The target is an EthD family reductase from Stappiaceae: MSATLHVMYPTGEGLTFDHDYYAGHHMKLVRDGLGDVAESMSASRGIAGGPDIPPGYFAVFTLSVASLDVLQGALANSQAILDDIPNYYNGRPTILIGETIQ

The starting design is a 66-residue minibinder: SDDYYVTFFAADPAVFLFFARRNLEKAKKNGNLKEAEKKIKKNYKKFLKFSAKFDKKIEKRRKKKQ

Predicted structure:
């Protein structure tokens, strides 16, 4: 059973997100820092929240790793990745820690 | 190393508490509770510093963008 981390970037009044910076510079930091432990990772850009409804999130990042112990170690060594967030997003991301169902 | 104990993540105290609780349970089984509590205190101080620094950065970004 794999452990998962989901980092979600909510939209909201006054919130901005630099999609080009995120997709380029930040995701390079993520791949460089987490690539060795990741079973999978993906980042999705929000495009809709329903018919004619803007997305509730600018982006969603998902990481799968072998265990909670691996996840804890990855997070403990991700300071540079976390420090980069304010360079592209002026809010606080929402975090979910999970386990794979399938 | 300090990897056993939760280091901070994006100013989310729930993530910190989740791993801190997990580490204390492991330390209780291993007889290392005193050392685990010391490391959690140290990591919590680091988390607070990071959270305060993060808040200043996003506030600065909000002022520049608007």
């Amino acid at each position: 059973m794999s452990a998962t981390l989901h980092v979600m970037y909510p939209t909201g009044e006054g919130l901005t997100f630099d999609h080009d910076y995120y997709a380029g510079h930040h995701m390079k930091l993520v791949r460089d820092g987490l690539g060795d432990v990741a079973e999978s990772m993906s980042a999705s850009r929000g495009i809709a929240g329903g018919p004619d409804i803007p997305p509730g999130y600018f982006a969603v990042f998902t990481l799968s790793v072998a265990s909670l112990d691996v996840l804890q170690g990855a997070l403990a060594n991700s300071q540079a990745i976390l420090d980069d967030i304010p360079n592209y997003y002026n809010g606080r991301p929402t975090i979910l820690i999970g386990e794979t169902i399938q | 190393s300090d990897d056993y104990y939760v280091t901070f993540f994006a100013a989310d105290p729930a993530v910190f508490l989740f791993f801190a609780r997990r580490n204390l349970e492991k330390a209780k089984k291993n007889g290392n509770l005193k050392e685990a509590e010391k490391k959690i205190k140290k990591n919590y101080k680091k988390f607070l510093k990071f959270s305060a620094k993060f808040d200043k950065k996003i506030e600065k970004r909000r002022k520049k963008k608007q």

The site has two parts. The binder's first helix lies against target Leu68, Leu71, Leu75, Ile95 and Ile97, a hydrophobic patch bordered by Asp69 and Gln72. Its second helix follows the target from Gln79 past Pro86 to the loop carrying Asn90, Gly91 and Arg92.

All structures and binding changes here are computed predictions, not measurements. Each step edits the incumbent, the best design so far, and only improvements are carried forward.

## Step 1: I58L

Q: Binder Ile58, in the second helix, rests on target Pro86, Asn90 and Gly91. How does I58L stack up against the incumbent?

A: Behind it, as modelled. Leu58 keeps target Pro86 and Asn90 but trades Gly91 for Arg92, which loses binder Phe54. Leucine matches isoleucine in size, so the position of the branch probably matters.

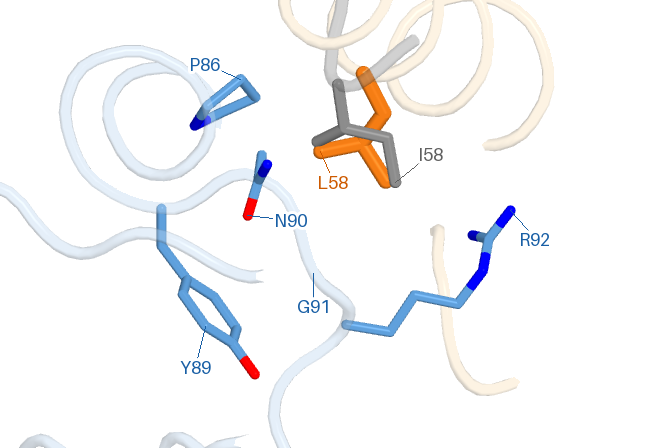
I58L, with the old side chain gray, the new one orange, and target Pro86 and Tyr89 through Arg92 blue. Here and below, any dashes link polar atoms that lie close in one sampled model; the text goes by what most predictions agree on, which may be fewer bonds.

## Step 2: K26L

Q: Binder Lys26, in the first helix, forms a salt bridge with target Asp69. Does K26L make a weaker binder?

A: Not weaker, just equivalent in the prediction, so lysine stays. Leu26 makes no lasting contact. The bridge seems dispensable, perhaps because binder Arg22 also pairs with that aspartate.

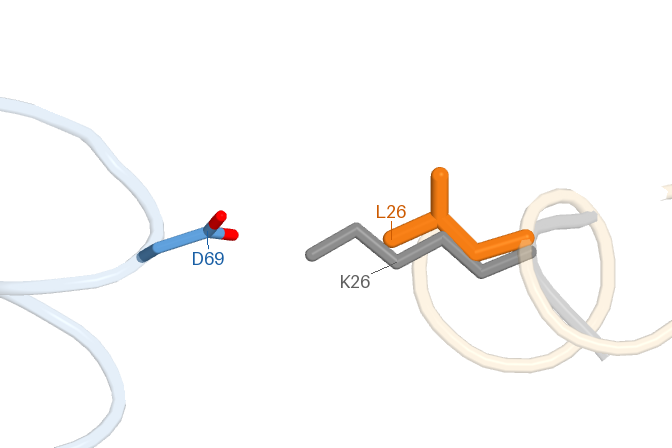
K26L beside target Asp69.

## Step 3: R22E

Q: Binder Arg22, in the first helix, leans on target Leu68 and pairs with Asp69. Would binding be better or worse after R22E?

A: Worse, the model suggests. Glu22 holds neither partner, and its negative charge is probably repelled by target Asp69.

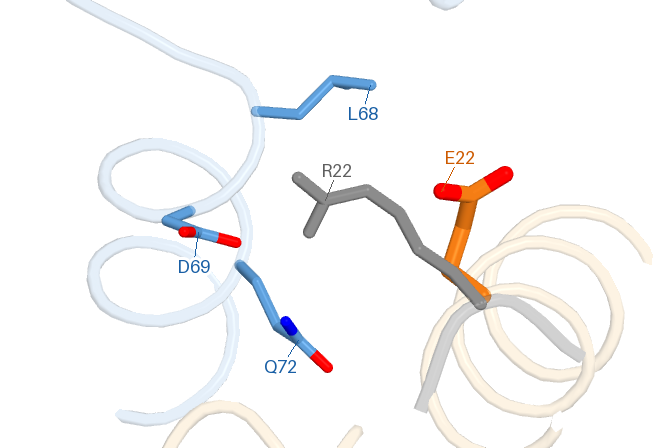
R22E with target Leu68, Asp69 and Gln72.

## Step 4: I58V

Q: Binder Ile58 still sits against target Pro86, Asn90 and Gly91. Does I58V impair binding?

A: No; predicted binding is left intact, and the incumbent stands. Val58 retains target Pro86 and Asn90 and gives up Gly91. Like isoleucine, valine branches at the beta carbon, which may explain why it is tolerated where leucine is not.

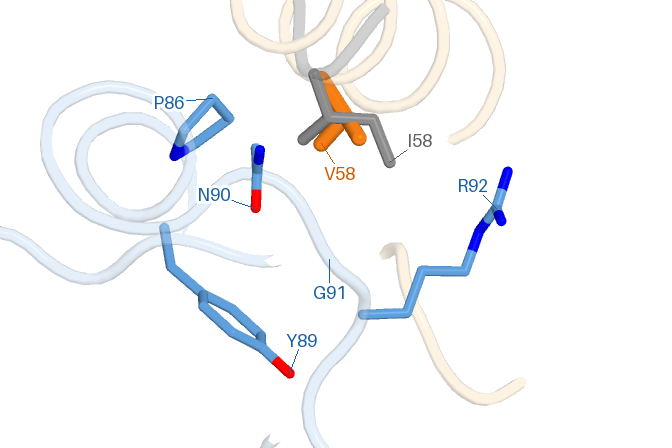
I58V with target Pro86 and Tyr89 through Arg92.

## Step 5: F19V and I58Q

Q: Binder Phe19, in the first helix, contacts target Leu68, Leu71, Gln72, Leu75 and Ile97, while binder Ile58 meets Pro86, Asn90 and Gly91. Do F19V and I58Q together bring about stronger binding?

A: No, computed binding weakens sharply. The binder cannot be placed reliably, so its new contacts are unknown. Removing hydrophobic surface from both helices is a plausible cause, but this step cannot divide the blame.

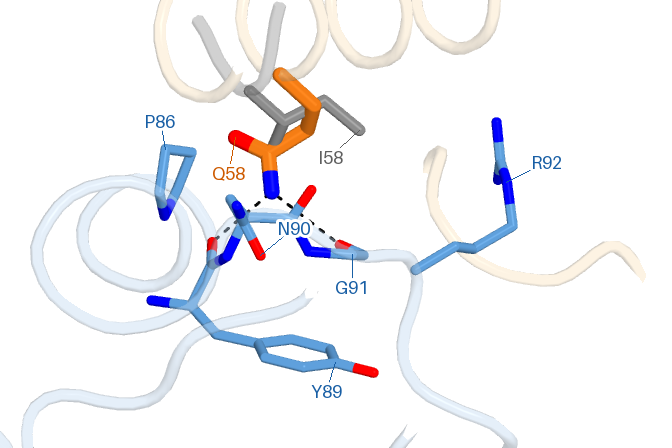
I58Q with target Pro86 and Tyr89 through Arg92.

## Step 6: A11G

Q: Ala11, in a binder loop, hydrogen-bonds through its backbone to target Arg92. How does A11G compare with the incumbent?

A: Roughly level in the model, so alanine stays. Gly11 has no steady partner, binder Phe19 leaves target Leu75, and binder Phe54 leaves target Arg92. These particular contacts appear to contribute little.

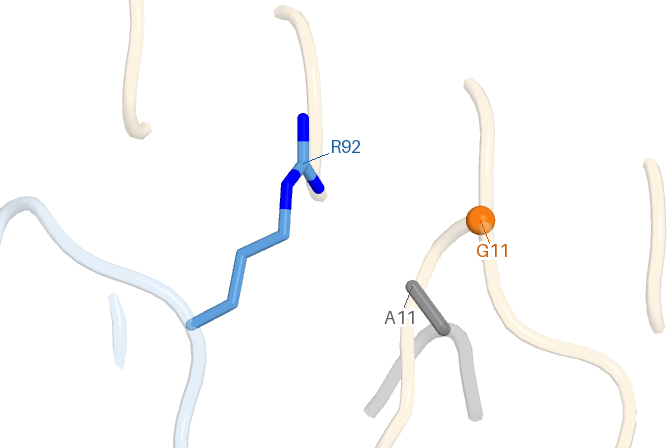
A11G beside target Arg92.

## Step 7: F19V

Q: Binder Phe19 spans target Leu68, Leu71, Gln72, Leu75 and Ile97. Does F19V alone make a weaker binder?

A: Yes, a weaker one is predicted, and no trustworthy bound arrangement emerges. Valine is hydrophobic but probably too short to cover the patch. The drop is smaller than in step 5, suggesting that I58Q adds harm there.

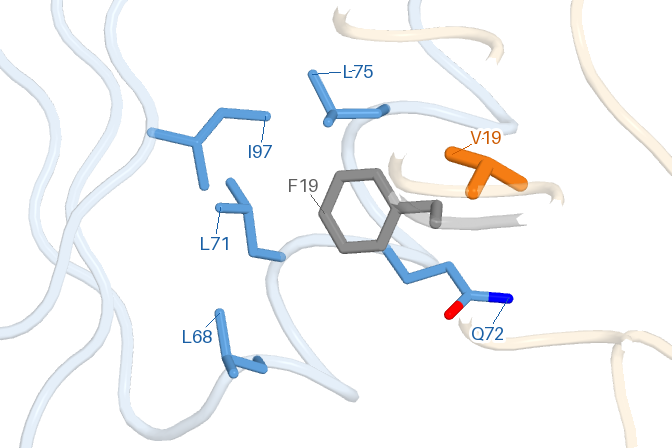
F19V with target Leu68, Leu71, Gln72, Leu75 and Ile97.

## Step 8: T7P

Q: Thr7, in the binder's opening loop, only grazes target Leu75 and Ala76. Would the design bind better or worse after T7P?

A: Better, by prediction, and T7P joins the incumbent. Pro7 settles against target Leu75, Ala76 and Gln79, while target Arg92 shifts from binder Phe54 to Ile58. Proline's nonpolar ring likely suits the leucine and alanine, and may also stiffen the loop.

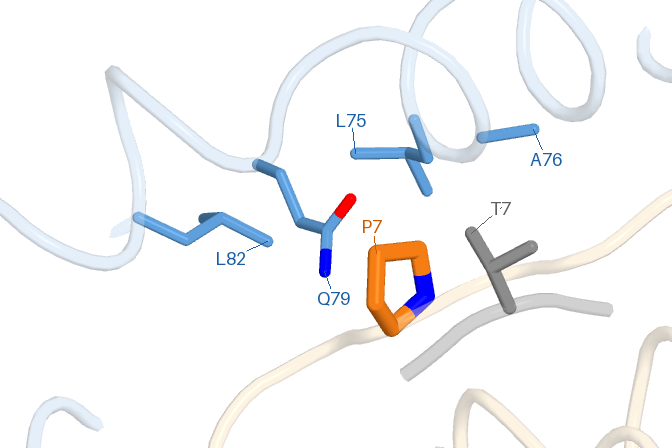
T7P with target Leu75, Ala76, Gln79 and Leu82.

## Step 9: I58F

Q: Binder Ile58 now touches target Pro86, Asn90 and Arg92. Does I58F impair binding?

A: Yes, modelled binding is badly impaired. Phe58 meets target Asn90 and Gly91 but loses Pro86 and Arg92, and binder Phe54 comes off target Ile85. The ring seems too bulky to let the second helix sit closely.

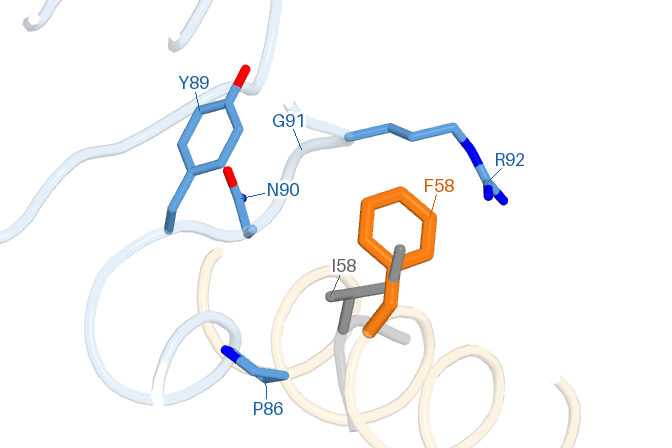
I58F with target Pro86 and Tyr89 through Arg92.

## Step 10: D12L

Q: Binder Asp12, in the loop before the first helix, brushes target Ile95. Does D12L bring about stronger binding than the incumbent's?

A: No, predicted binding falls steeply. The model finds no dependable placement, and the faint original contact does not explain the loss. Aspartate often caps the start of a helix, so it may support the binder's own shape.

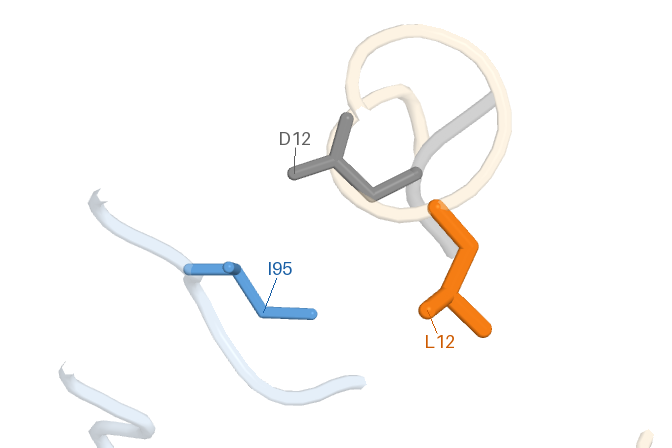
D12L beside target Ile95.

## Step 11: Y4S

Q: Binder Tyr4, in the opening loop, hardly reaches target Gln72. How does Y4S stack up against the incumbent?

A: About level, as computed, and the edit is not kept. Ser4 makes no consistent contact, suggesting that the ring adds little at this edge.

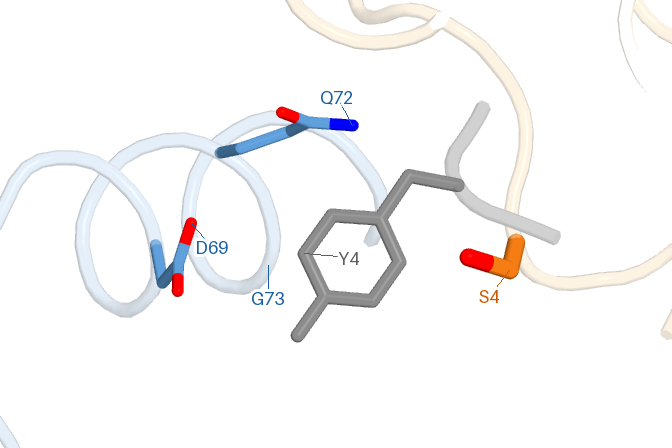
Y4S with target Asp69, Gln72 and Gly73.

## Step 12: F54W

Q: Binder Phe54, in the second helix, lies on target Ile85 and Pro86. Might F54W make this a weaker binder?

A: No, it is expected to be equivalent, so phenylalanine stays. Trp54 keeps both partners and reaches target Pro93. Binder Lys57 and Arg61 gain hydrogen bonds to the target backbone, while binder Ile58 loses target Arg92. Either ring apparently supplies the packing needed.

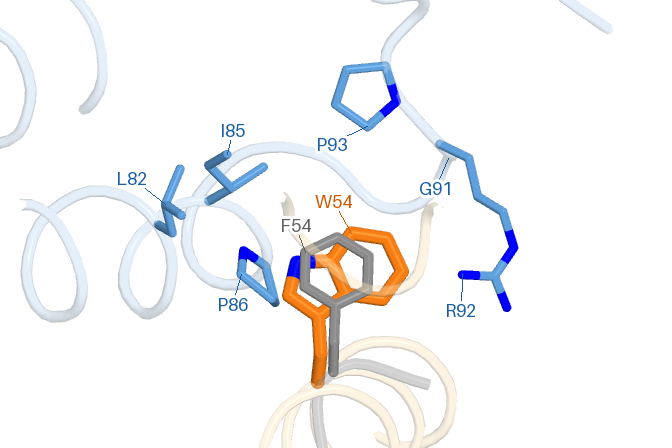
F54W with target Leu82, Ile85, Pro86 and Gly91 through Pro93.

## Step 13: I58Y and R61Y

Q: Binder Ile58 contacts target Pro86, Asn90 and Arg92. A turn along, binder Arg61 hydrogen-bonds to the backbone of target Asn87 and lies along Tyr88, Tyr89 and Asn90. Would binding be better or worse after I58Y and R61Y?

A: Worse, according to the model. Tyr58 touches target Leu15 and Asn90, while Tyr61 bonds to the backbone of target Gly14 and touches Thr16 and Asn90. The rings seem to shift the helix toward another loop. Position 58 loses target Pro86, as with phenylalanine, but neither edit is tested alone.

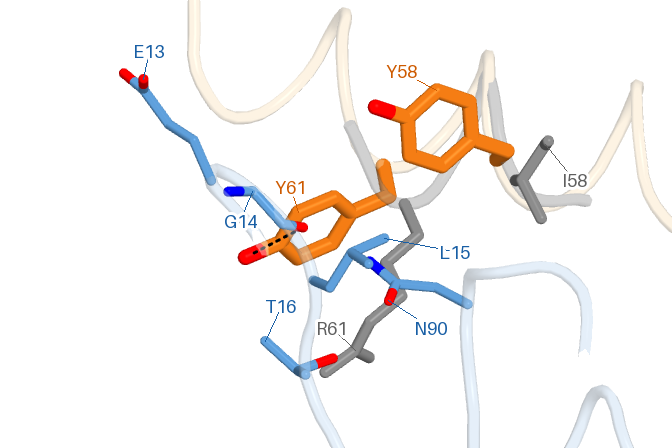
I58Y and R61Y, with the old binder laid onto the new pose, beside target Glu13 through Thr16 and Asn90.

## Step 14: P7T and N43D

Q: Binder Pro7 rests on target Leu75, Ala76 and Gln79, while binder Asn43, in the second helix, has no regular target partner. Do P7T and N43D impair binding?

A: Yes, predicted binding is impaired. Thr7 merely skims target Leu75, Asp43 stays out of contact, and binder Ile58 loses target Arg92. Undoing step 8 could account for the result, leaving the effect of N43D unknown.

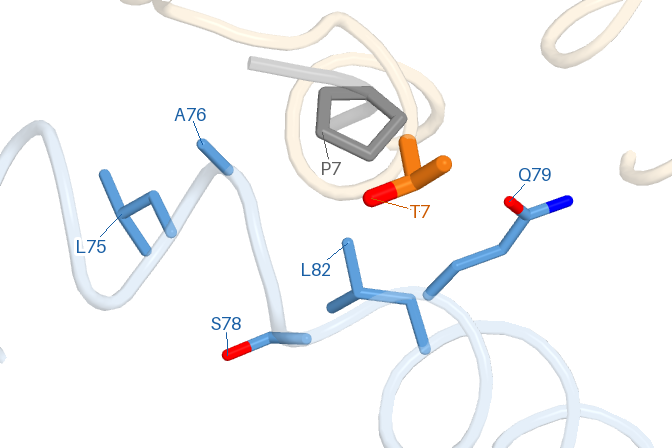
P7T with target Leu75, Ala76, Ser78, Gln79 and Leu82.

## Step 15: F19N

Q: Binder Phe19 still covers target Leu68, Leu71, Gln72, Leu75 and Ile97. Does F19N bring about stronger binding?

A: No, modelled binding weakens greatly, and the binder's position becomes uncertain. A small polar amide is probably a poor match for this greasy surface. Together with valine, it suggests a need for both size and hydrophobicity.

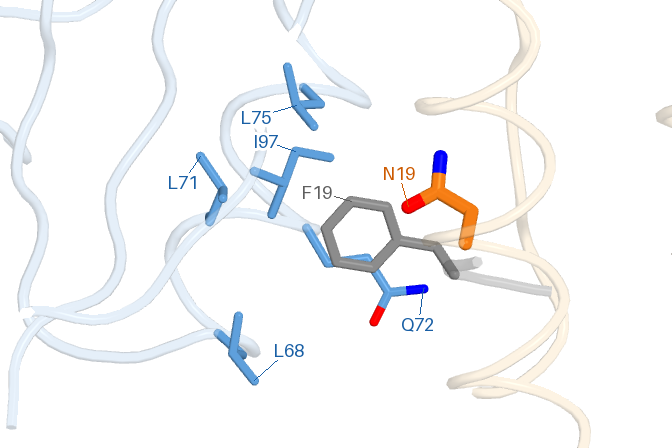
F19N with target Leu68, Leu71, Gln72, Leu75 and Ile97.

## Step 16: F50Y and R61K

Q: In the second helix, binder Phe50 contacts target Leu82 and Asp83, and binder Arg61 engages target Asn87 through Asn90. How does the variant with F50Y and R61K compare with the incumbent?

A: Ahead of it in the prediction, so both edits are kept. Tyr50 lightly touches target Gln79 and Asp83, while Lys61 lies against target Pro86 and hydrogen-bonds to its backbone. Binder Phe19 loses target Ile97, and binder Ile58 loses target Arg92. These contacts do not readily explain the gain, and neither edit can be credited alone.

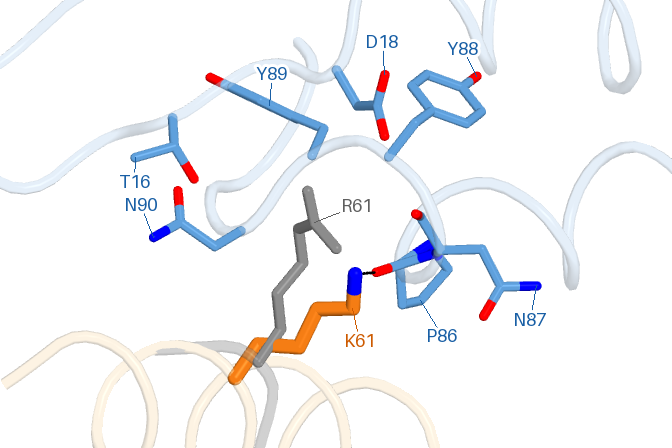
R61K with target Thr16, Asp18 and Pro86 through Asn90.

## Step 17: Y5E

Q: Binder Tyr5, in the opening loop, touches target Ala76 and bonds through its own backbone to target Gln72. Does Y5E make a weaker binder?

A: Not weaker; it is predicted to be stronger, and Y5E is kept. Glu5 preserves the backbone bond and releases target Ala76. Binder Pro7, Ala10 and Tyr50 gain packing against target Ala76, Pro93 and Leu82, respectively. Removing the ring may let the loop seat more closely.

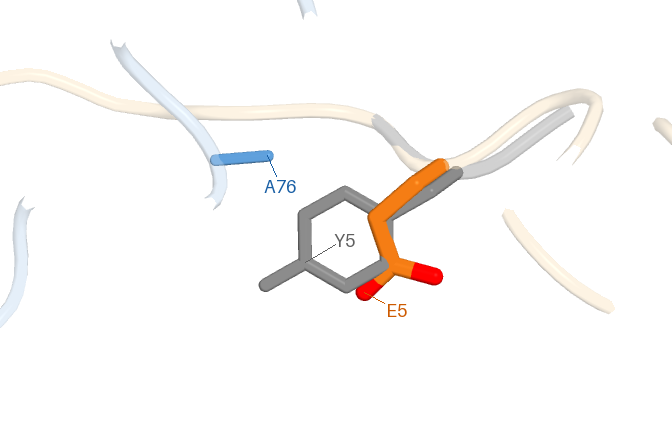
Y5E beside target Ala76.

## What this target wants

The best design carries Y5E, T7P, F50Y and R61K, and is predicted to bind far better than the start, with a confidently modelled interface: SDDYEVPFFAADPAVFLFFARRNLEKAKKNGNLKEAEKKIKKNYKKFLKYSAKFDKKIEKKRKKKQ

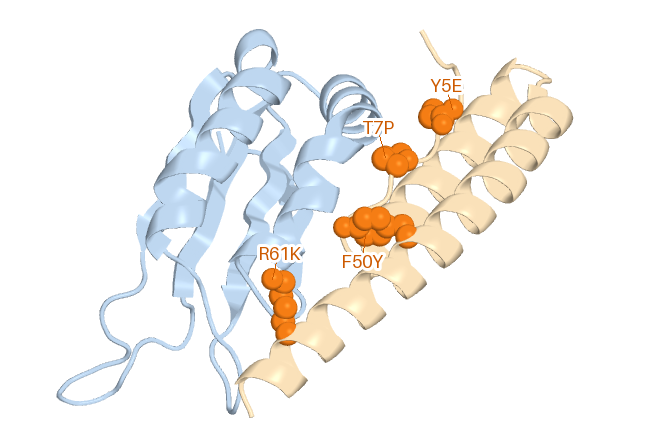
The final complex, with the target pale blue, the binder pale orange, and side chains that differ from the start as orange spheres.

On the patch around target Leu68 and Leu71, the predictions favor a large hydrophobic side chain at binder position 19, with phenylalanine beating valine and asparagine. Beside it they favor binder Arg22 facing target Asp69, whereas the salt bridge from binder Lys26 appears optional.

Around target Ile85, Pro86 and Asn90, they favor a compact, beta-branched isoleucine or valine at binder position 58, and accept phenylalanine or tryptophan at 54. Binder Tyr50 and Lys61 are favored as a pair.

In the binder's opening loop, they favor Pro7 against target Leu75 and Ala76, glutamate over tyrosine at 5, and keeping Asp12, while positions 4 and 11 tolerate smaller residues. In the final model, binder Phe8 meets target Leu82, Phe9 nestles among target Val7, Leu82, Ile85, Pro93 and Ile95, and Phe18 covers target Leu68 and Ile97, though no step tests these rings.

The predictions argue against a small or polar residue at binder position 19, a negative charge at 22, leucine or an aromatic ring at 58, and leucine at 12.